Side chains at the interface of a minibinder and an AraC effector-binding domain

The target is an AraC effector-binding domain-containing protein from Paenibacillaceae.

Its sequence, possibly a single domain of that protein: MTCEIVTRTFILDGIRKECLFKDFPTAISSVKAEFADRTQGISSEADTELIFYRTTDEELHPERHENFYYGRLVNGDSELAEGLERIRITEQKFVSTVYRGIIEDIWKGYQAINEYLKEHSLQKDSSSVVVELYDQRFNPEFADSEMEIYMPIKV

The starting minibinder, 70 residues long: VREQFEAFQEEYEEMMENGPTYDEMLDFIKEYVDFFHANKDDLAEEDPELLQEMFQMAYWLALTLLQLNP

Computed backbone of the complex, before any changes:
């Protein structure tokens, strides 16, 4: 699994959710349904889904609250659908990787990023967001499924 | 299987009370995910509710690696 440093802008049209850390997988399913309802009949330039996770210094407890955004990648030229929020991450430096495998093993993608950070003496930027990117390569039923992870790093 | 799953949940909470290192959390995740994979096909037929609980834990455990530093 190859990691690289990139500077990238992400623009997300989506929905902000807050949930208990332990409830996160269920909350994702719920927000996907809500998003589909609010975007019914609206064309997308790309069928790319994004999740933004806020990093935090809080203790990792199943009952702590987590904040994330779920939505679609946009280029900024389209109209914002009613009930959605446009979130812009501008020229953020990331360590990125393409995770290949079943989604239950996504920890391997985060491991690869963390090992790269250690090898290169890089630090996570807790003031930004971690980005997960899902496009046509993602198929959770297949072992050759792919998705992208972007870990924000300090300049 | 449910008894072992609950033992993993208790180990996680004890580990968090002690403040785990990145390597300790990573080793725990590997052990838990191996346990999940060893049982998931049987549970899909026998106890899909437990399977869903175990999948949820596998996924949110991976998110702990967002915050821990090696």
């Amino acid at each position: 699994m190859t990691c690289e440093i990139v500077t990238r802008t992400f623009i997300l049209d989506g929905i902000r959710k807050e949930c208990l850390f332990k409830d996160f997988p269920t909350a994702i399913s719920s927000v996907k349904a809500e998003f589909a309802d609010r975007t019914q009949g609206i064309s997308s330039e790309a069928d790319t889904e994004l999740i933004f996770y806020r990093t935090t210094d809080e203790e990792l407890h199943p009952e702590r609250h987590e904040n994330f955004y779920y939505g679609r990648l946009v280029n900024g030229d389209s109209e914002l659908a009613e009930g959605l929020e446009r979130i812009r991450i501008t020229e953020q430096k990331f360590v990125s990787t393409v995770y290949r495998g079943i989604i239950e093993d996504i920890w391997k993608g985060y491991q690869a990023i963390n090992e790269y950070l250690k090898e290169h003496s890089l630090q996570k930027d807790s003031s930004s967001v971690v980005v997960e990117l899902y496009d046509q390569r993602f198929n959770p039923e297949f072992a050759d499924s792919e998705m992208e992870i972007y870990m924000p790093i300090k300049v | 299987v449910r008894e072992q799953f609950e033992a993993f949940q208790e180990e996680y909470e004890e580990m968090m009370e002690n403040g785990p290192t990145y390597d300790e959390m990573l080793d725990f995740i590997k052990e838990y995910v191996d346990f999940f994979h060893a049982n998931k096909d049987d549970l899909a037929e026998e106890d899909p509710e437990l399977l869903q609980e175990m999948f949820q834990m596998a996924y949110w455990l991976a998110l702990t690696l967002l915050q821990l530093n090696p």

The target's site includes strand residues Y53, V130 and E132, helical residues F21, F24, W107, Y110 and N114, and loop residues L60, P62, E104 and K124. The binder meets it mainly with helix 3, supported by helices 1 and 2. Every structure and outcome here comes from computation, and nothing has been measured. Each trial modifies the current lead, initially the starting design, and is compared with it.

What happens with Y59->F/L68->N? Predicted affinity decreases sharply. In helix 3, Y59 hydrogen-bonds to the target's Y53 and E132, whereas phenylalanine lacks the hydroxyl and lies against target I103 and Y134. In the binder's tail, N68 keeps the backbone bond to target K124. The missing hydroxyl is the likelier cause, though neither replacement is tested alone.

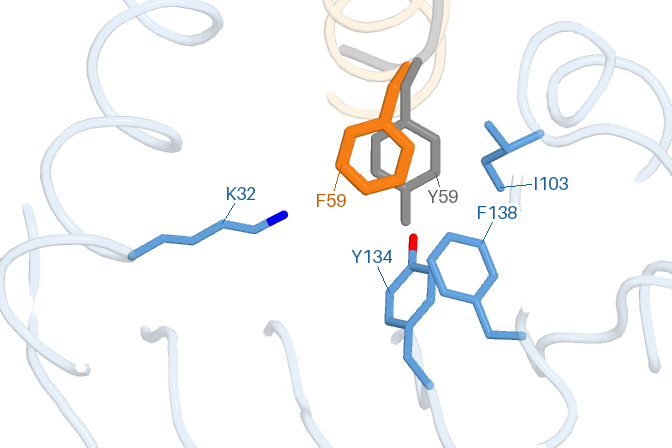
Y59->F near target I103 and Y134, with the old binder laid onto the new pose, the old side chain gray, the new one orange and target residues blue. The close-ups each come from a single predicted structure, whose polar contacts are dashed; a bond that most other predictions lack is treated as absent in the text.

How does L66->M, late in helix 3, fare? It scores above the start and becomes the current lead. Methionine still touches the target's Y110 and V130 but exchanges M151 for Y53. Its flexible, unbranched chain may fit better between the two tyrosines.

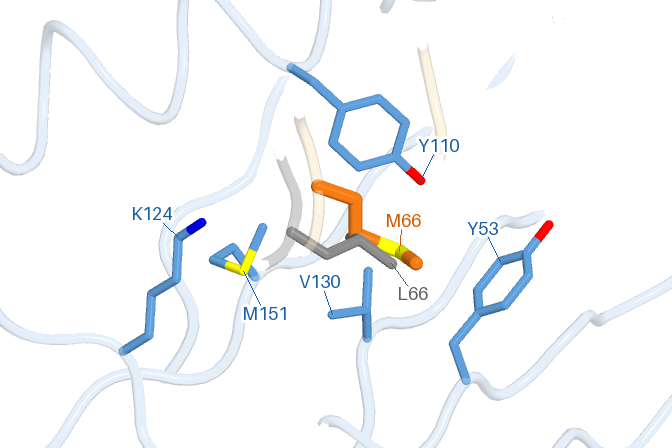
L66->M among target Y53, Y110, V130 and M151.

What does L63->V do, one turn earlier? Predicted affinity is about the same, and the lead keeps leucine. Leucine reaches the target's F21, F24 and Y53, while the shorter valine reaches only F21. Some of that packing appears dispensable.

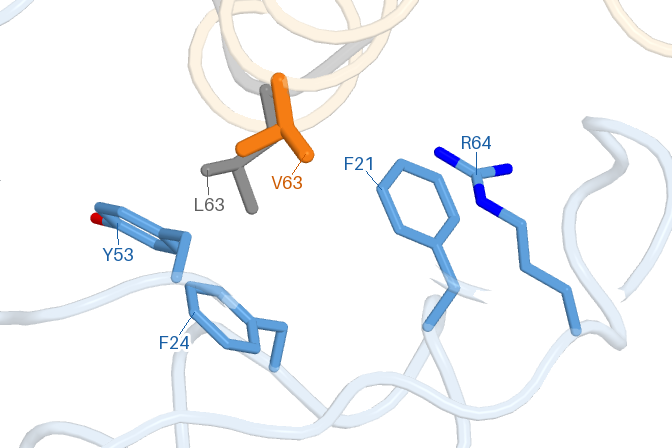
L63->V beside target F21, F24 and Y53.

And Y22->Q, in helix 2? The modelled interaction gets weaker. Both side chains rest against the target's N114, so the contacts leave this unexplained. A broad ring may simply cover that surface better than a flexible amide.

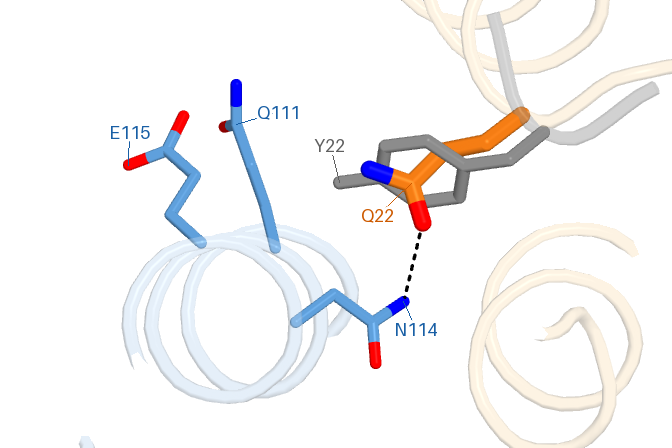
Y22->Q near target Q111, N114 and E115.

What follows from M66->W? Predicted affinity is much lower. Tryptophan keeps methionine's partners and adds the target's T55 and M151, but the neighbouring binder residue L65 loses its contact with target W107 and its backbone bond to N114. The bulky ring probably disturbs how the helix sits, despite touching more residues.

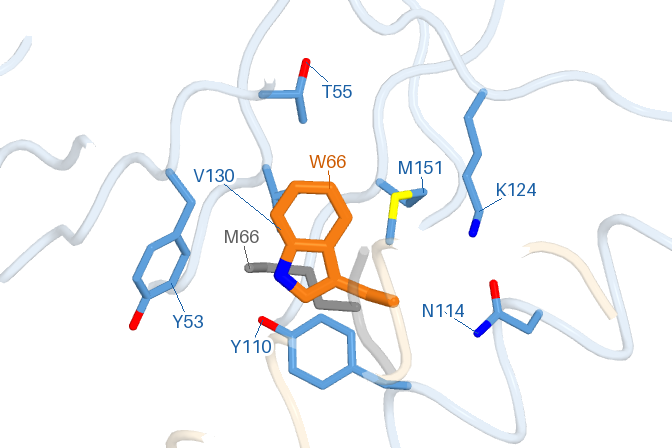
M66->W among target Y53, T55, Y110, V130 and M151.

How about A58->Y/L65->G, both in helix 3? The pair scores far below the current lead. Where alanine only grazes target E104, tyrosine hydrogen-bonds to its backbone and to D105. Glycine, however, gives up leucine's packing against the target's W107, Y110 and Q111, along with the backbone bond to N114. Glycine also favors helices poorly, making it a plausible cause, but the two effects cannot be separated.

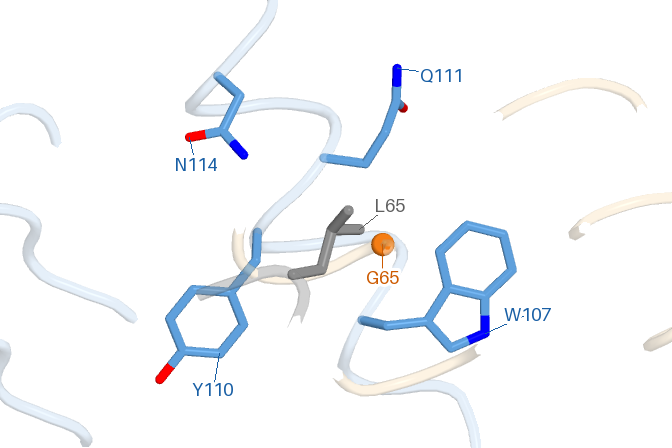
L65->G facing target W107, Y110, Q111 and N114.

Where does L63->F/M66->F take the design? It is predicted to destabilize the complex greatly. F63 keeps leucine's aromatic partners and F66 adds target M151, yet binder L65 parts from target W107 and binder Q67 loses a hydrogen bond to target E66. Crowding by one or both rigid rings is a reasonable inference.

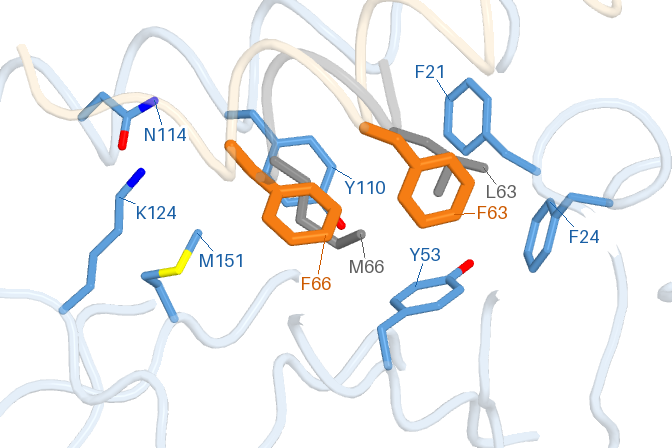
L63->F/M66->F among target F21, F24, Y53, Y110 and M151.

What is the effect of F55->W, earlier in helix 3? The modelled interaction is essentially unchanged, so phenylalanine stays. Both rings lie against the target's I103 and E104, and tryptophan's added hydrogen bond to E104 brings no evident benefit.

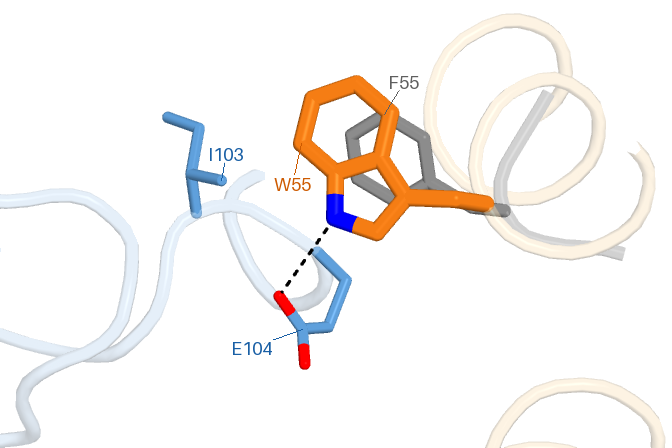
F55->W beside target I103 and E104.

What comes of Y22->N/M66->I? Predicted affinity decreases steeply. The short asparagine scarcely reaches target N114, where tyrosine rests, while isoleucine retains methionine's partners. Losing the tyrosine already costs something in the glutamine variant, and isoleucine's branching near the backbone may add strain, though their shares are unknown.

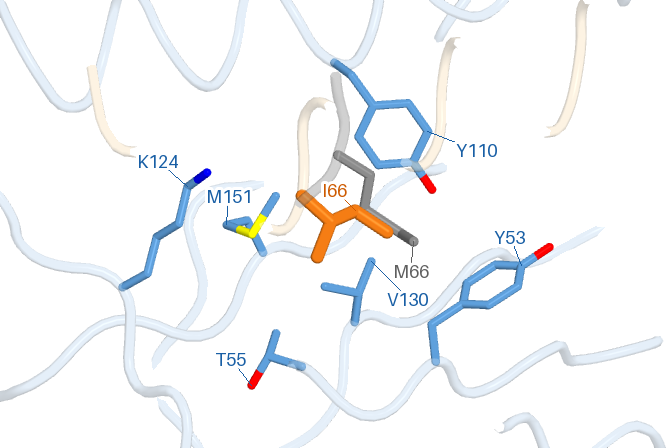
M66->I among target Y53, Y110, K124 and V130.

How does the complex respond to L65->W? The variant scores far below the current lead. Leucine fits against the target's W107, Y110 and Q111, but with tryptophan the binder cannot be placed reliably, leaving no new contacts to interpret. The ring may be too large for this space.

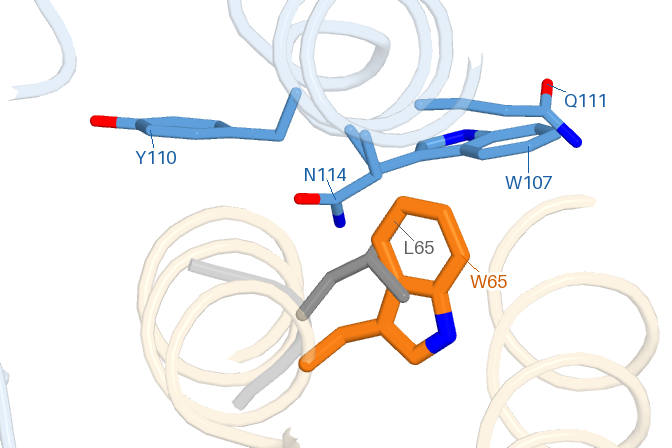
L65->W with target W107, Y110, Q111 and N114.

What of L26->F/L65->E, in helices 2 and 3? The modelled interaction gets much weaker. Both leucines touch the target's W107, and neither new residue does. Glutamate adds a hydrogen bond to target N114, but putting a charge where leucine packs probably costs more than that bond returns. F26 may contribute too.

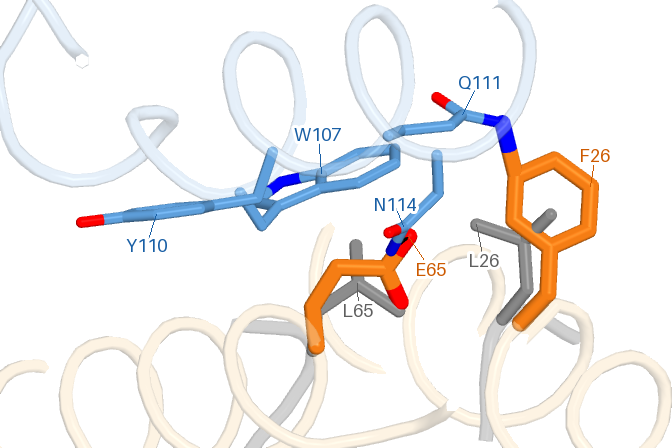
L26->F/L65->E near target W107, Y110, Q111 and N114.

And H37->N/L65->F, on the same two helices? Predicted affinity is far lower. Asparagine loses histidine's hydrogen bond to target D105. Phenylalanine stays against the target's Y110 and Q111 but loses W107 and the backbone bond to N114. Either replacement could be responsible.

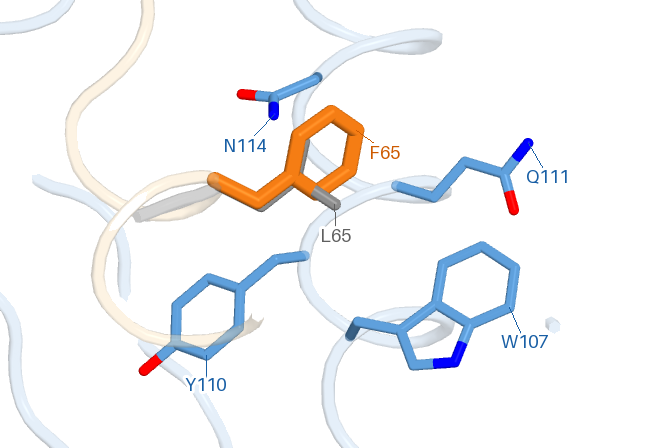
L65->F facing target W107, Y110, Q111 and N114.

What does F55->V bring? It scores level with the current lead and is not carried forward. Valine keeps contact with target E104 and lets go of I103, suggesting that this position has little need of a ring.

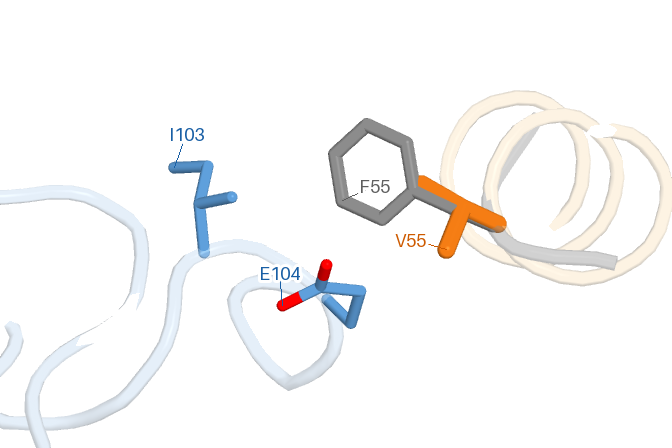
F55->V beside target I103 and E104.

How does I29->W, in helix 2, turn out? Predicted affinity decreases by a wide margin. Isoleucine sits against the target's W107, whereas the variant's placement is too uncertain to assign contacts. There may be no room for a second large ring here.

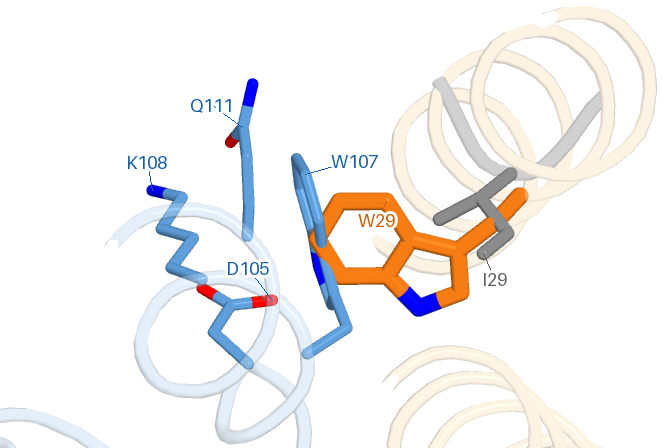
I29->W near target D105, W107, K108 and Q111, with the variant laid onto the earlier design's pose.

What happens with W60->L, in helix 3? The modelled interaction gets stronger, and this variant, which retains M66, becomes the current lead. Leucine touches the same target residues as tryptophan: F21, K22 and P25. Meanwhile binder Y59 gains contact with target P25, and binder Q67 with target F21, so the smaller side chain may let the helix settle more snugly.

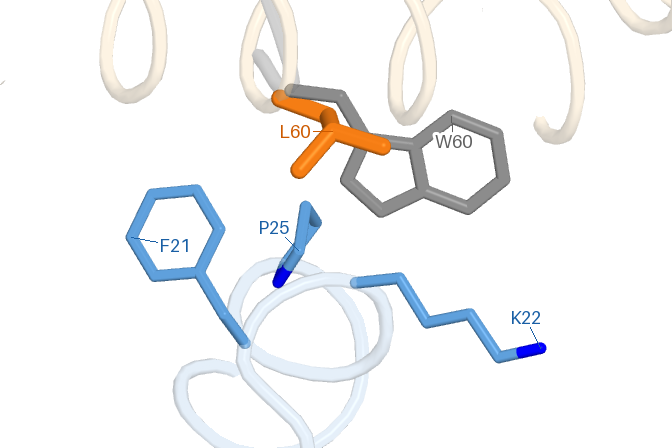
W60->L against target F21, K22 and P25.

Where does T64->I/Q67->V, toward the end of helix 3, leave things? Predicted affinity holds about steady, and neither replacement is kept. Binder position 64 only brushes target F21 either way. V67 loses glutamine's contact with target F21 and its hydrogen bond to R64, but keeps target L60 and gains T55. New packing may offset the losses.

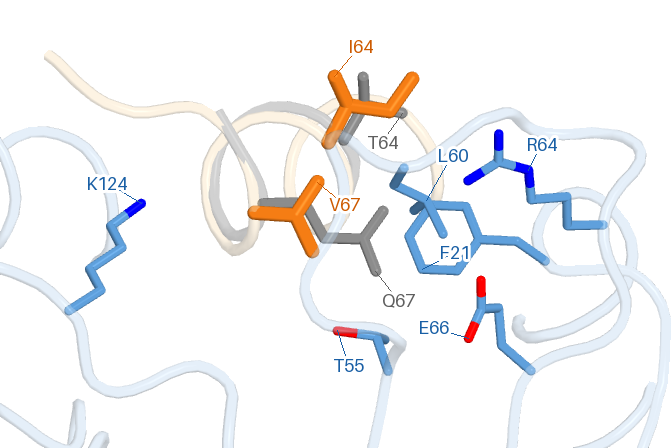
T64->I/Q67->V near target F21, T55, L60 and R64.

What results from E13->F/F55->K? The pair is predicted to stabilize the complex and joins the current lead. In helix 1, glutamate hardly meets target P62, whereas phenylalanine lies against both P62 and K22. Lysine keeps contact with target E104, without a salt bridge, and loses I103. Since the other replacements at binder position 55 change little, F13 is the likelier source of the gain, though no trial isolates it.

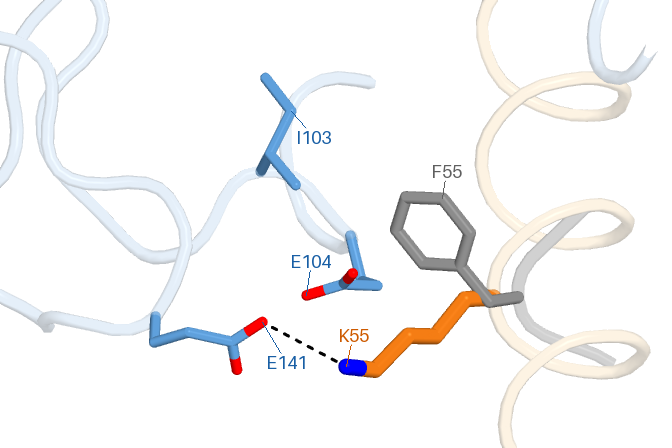
F55->K near target I103, E104 and E141.

The best design overall carries E13->F/F55->K/W60->L/L66->M. It scores far above the start, and its interface is predicted with confidence.

Its sequence: VREQFEAFQEEYFEMMENGPTYDEMLDFIKEYVDFFHANKDDLAEEDPELLQEMKQMAYLLALTLMQLNP

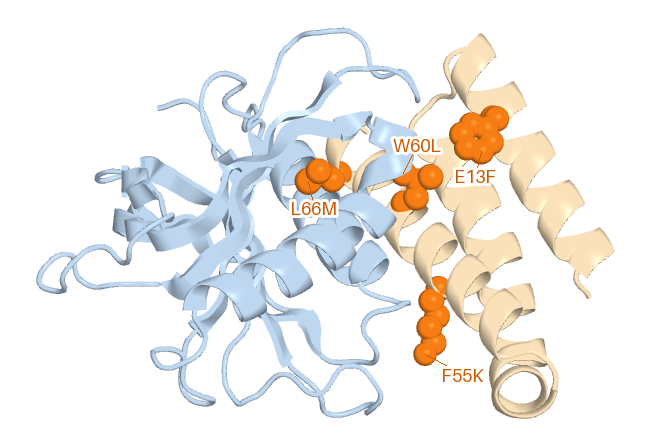
The whole final complex, with the target pale blue, the binder pale orange and side chains that differ from the start as orange spheres.

What, then, does this target want from a binder? Along helix 3, the predictions favor medium-sized hydrophobic side chains: methionine at 66 against the target's Y53, Y110 and V130, leucine at 65 beside target Q111 and N114, and leucine at 60 against target F21, K22 and P25. They also appear to favor tyrosine at 59, bonded to target Y53 and E132, although that evidence comes from a paired replacement.

On the supporting helices, they favor isoleucine at 29 against target W107, tyrosine at 22 against target N114, and probably phenylalanine at 13 by target K22 and P62. Binder position 55 is permissive, 63 accepts leucine or valine, and 64 and 67 tolerate isoleucine and valine together. The predictions argue most clearly against tryptophan at 29, 65 or 66. Paired trials also cast doubt on glycine, glutamate or phenylalanine at 65, and on phenylalanine or isoleucine at 66.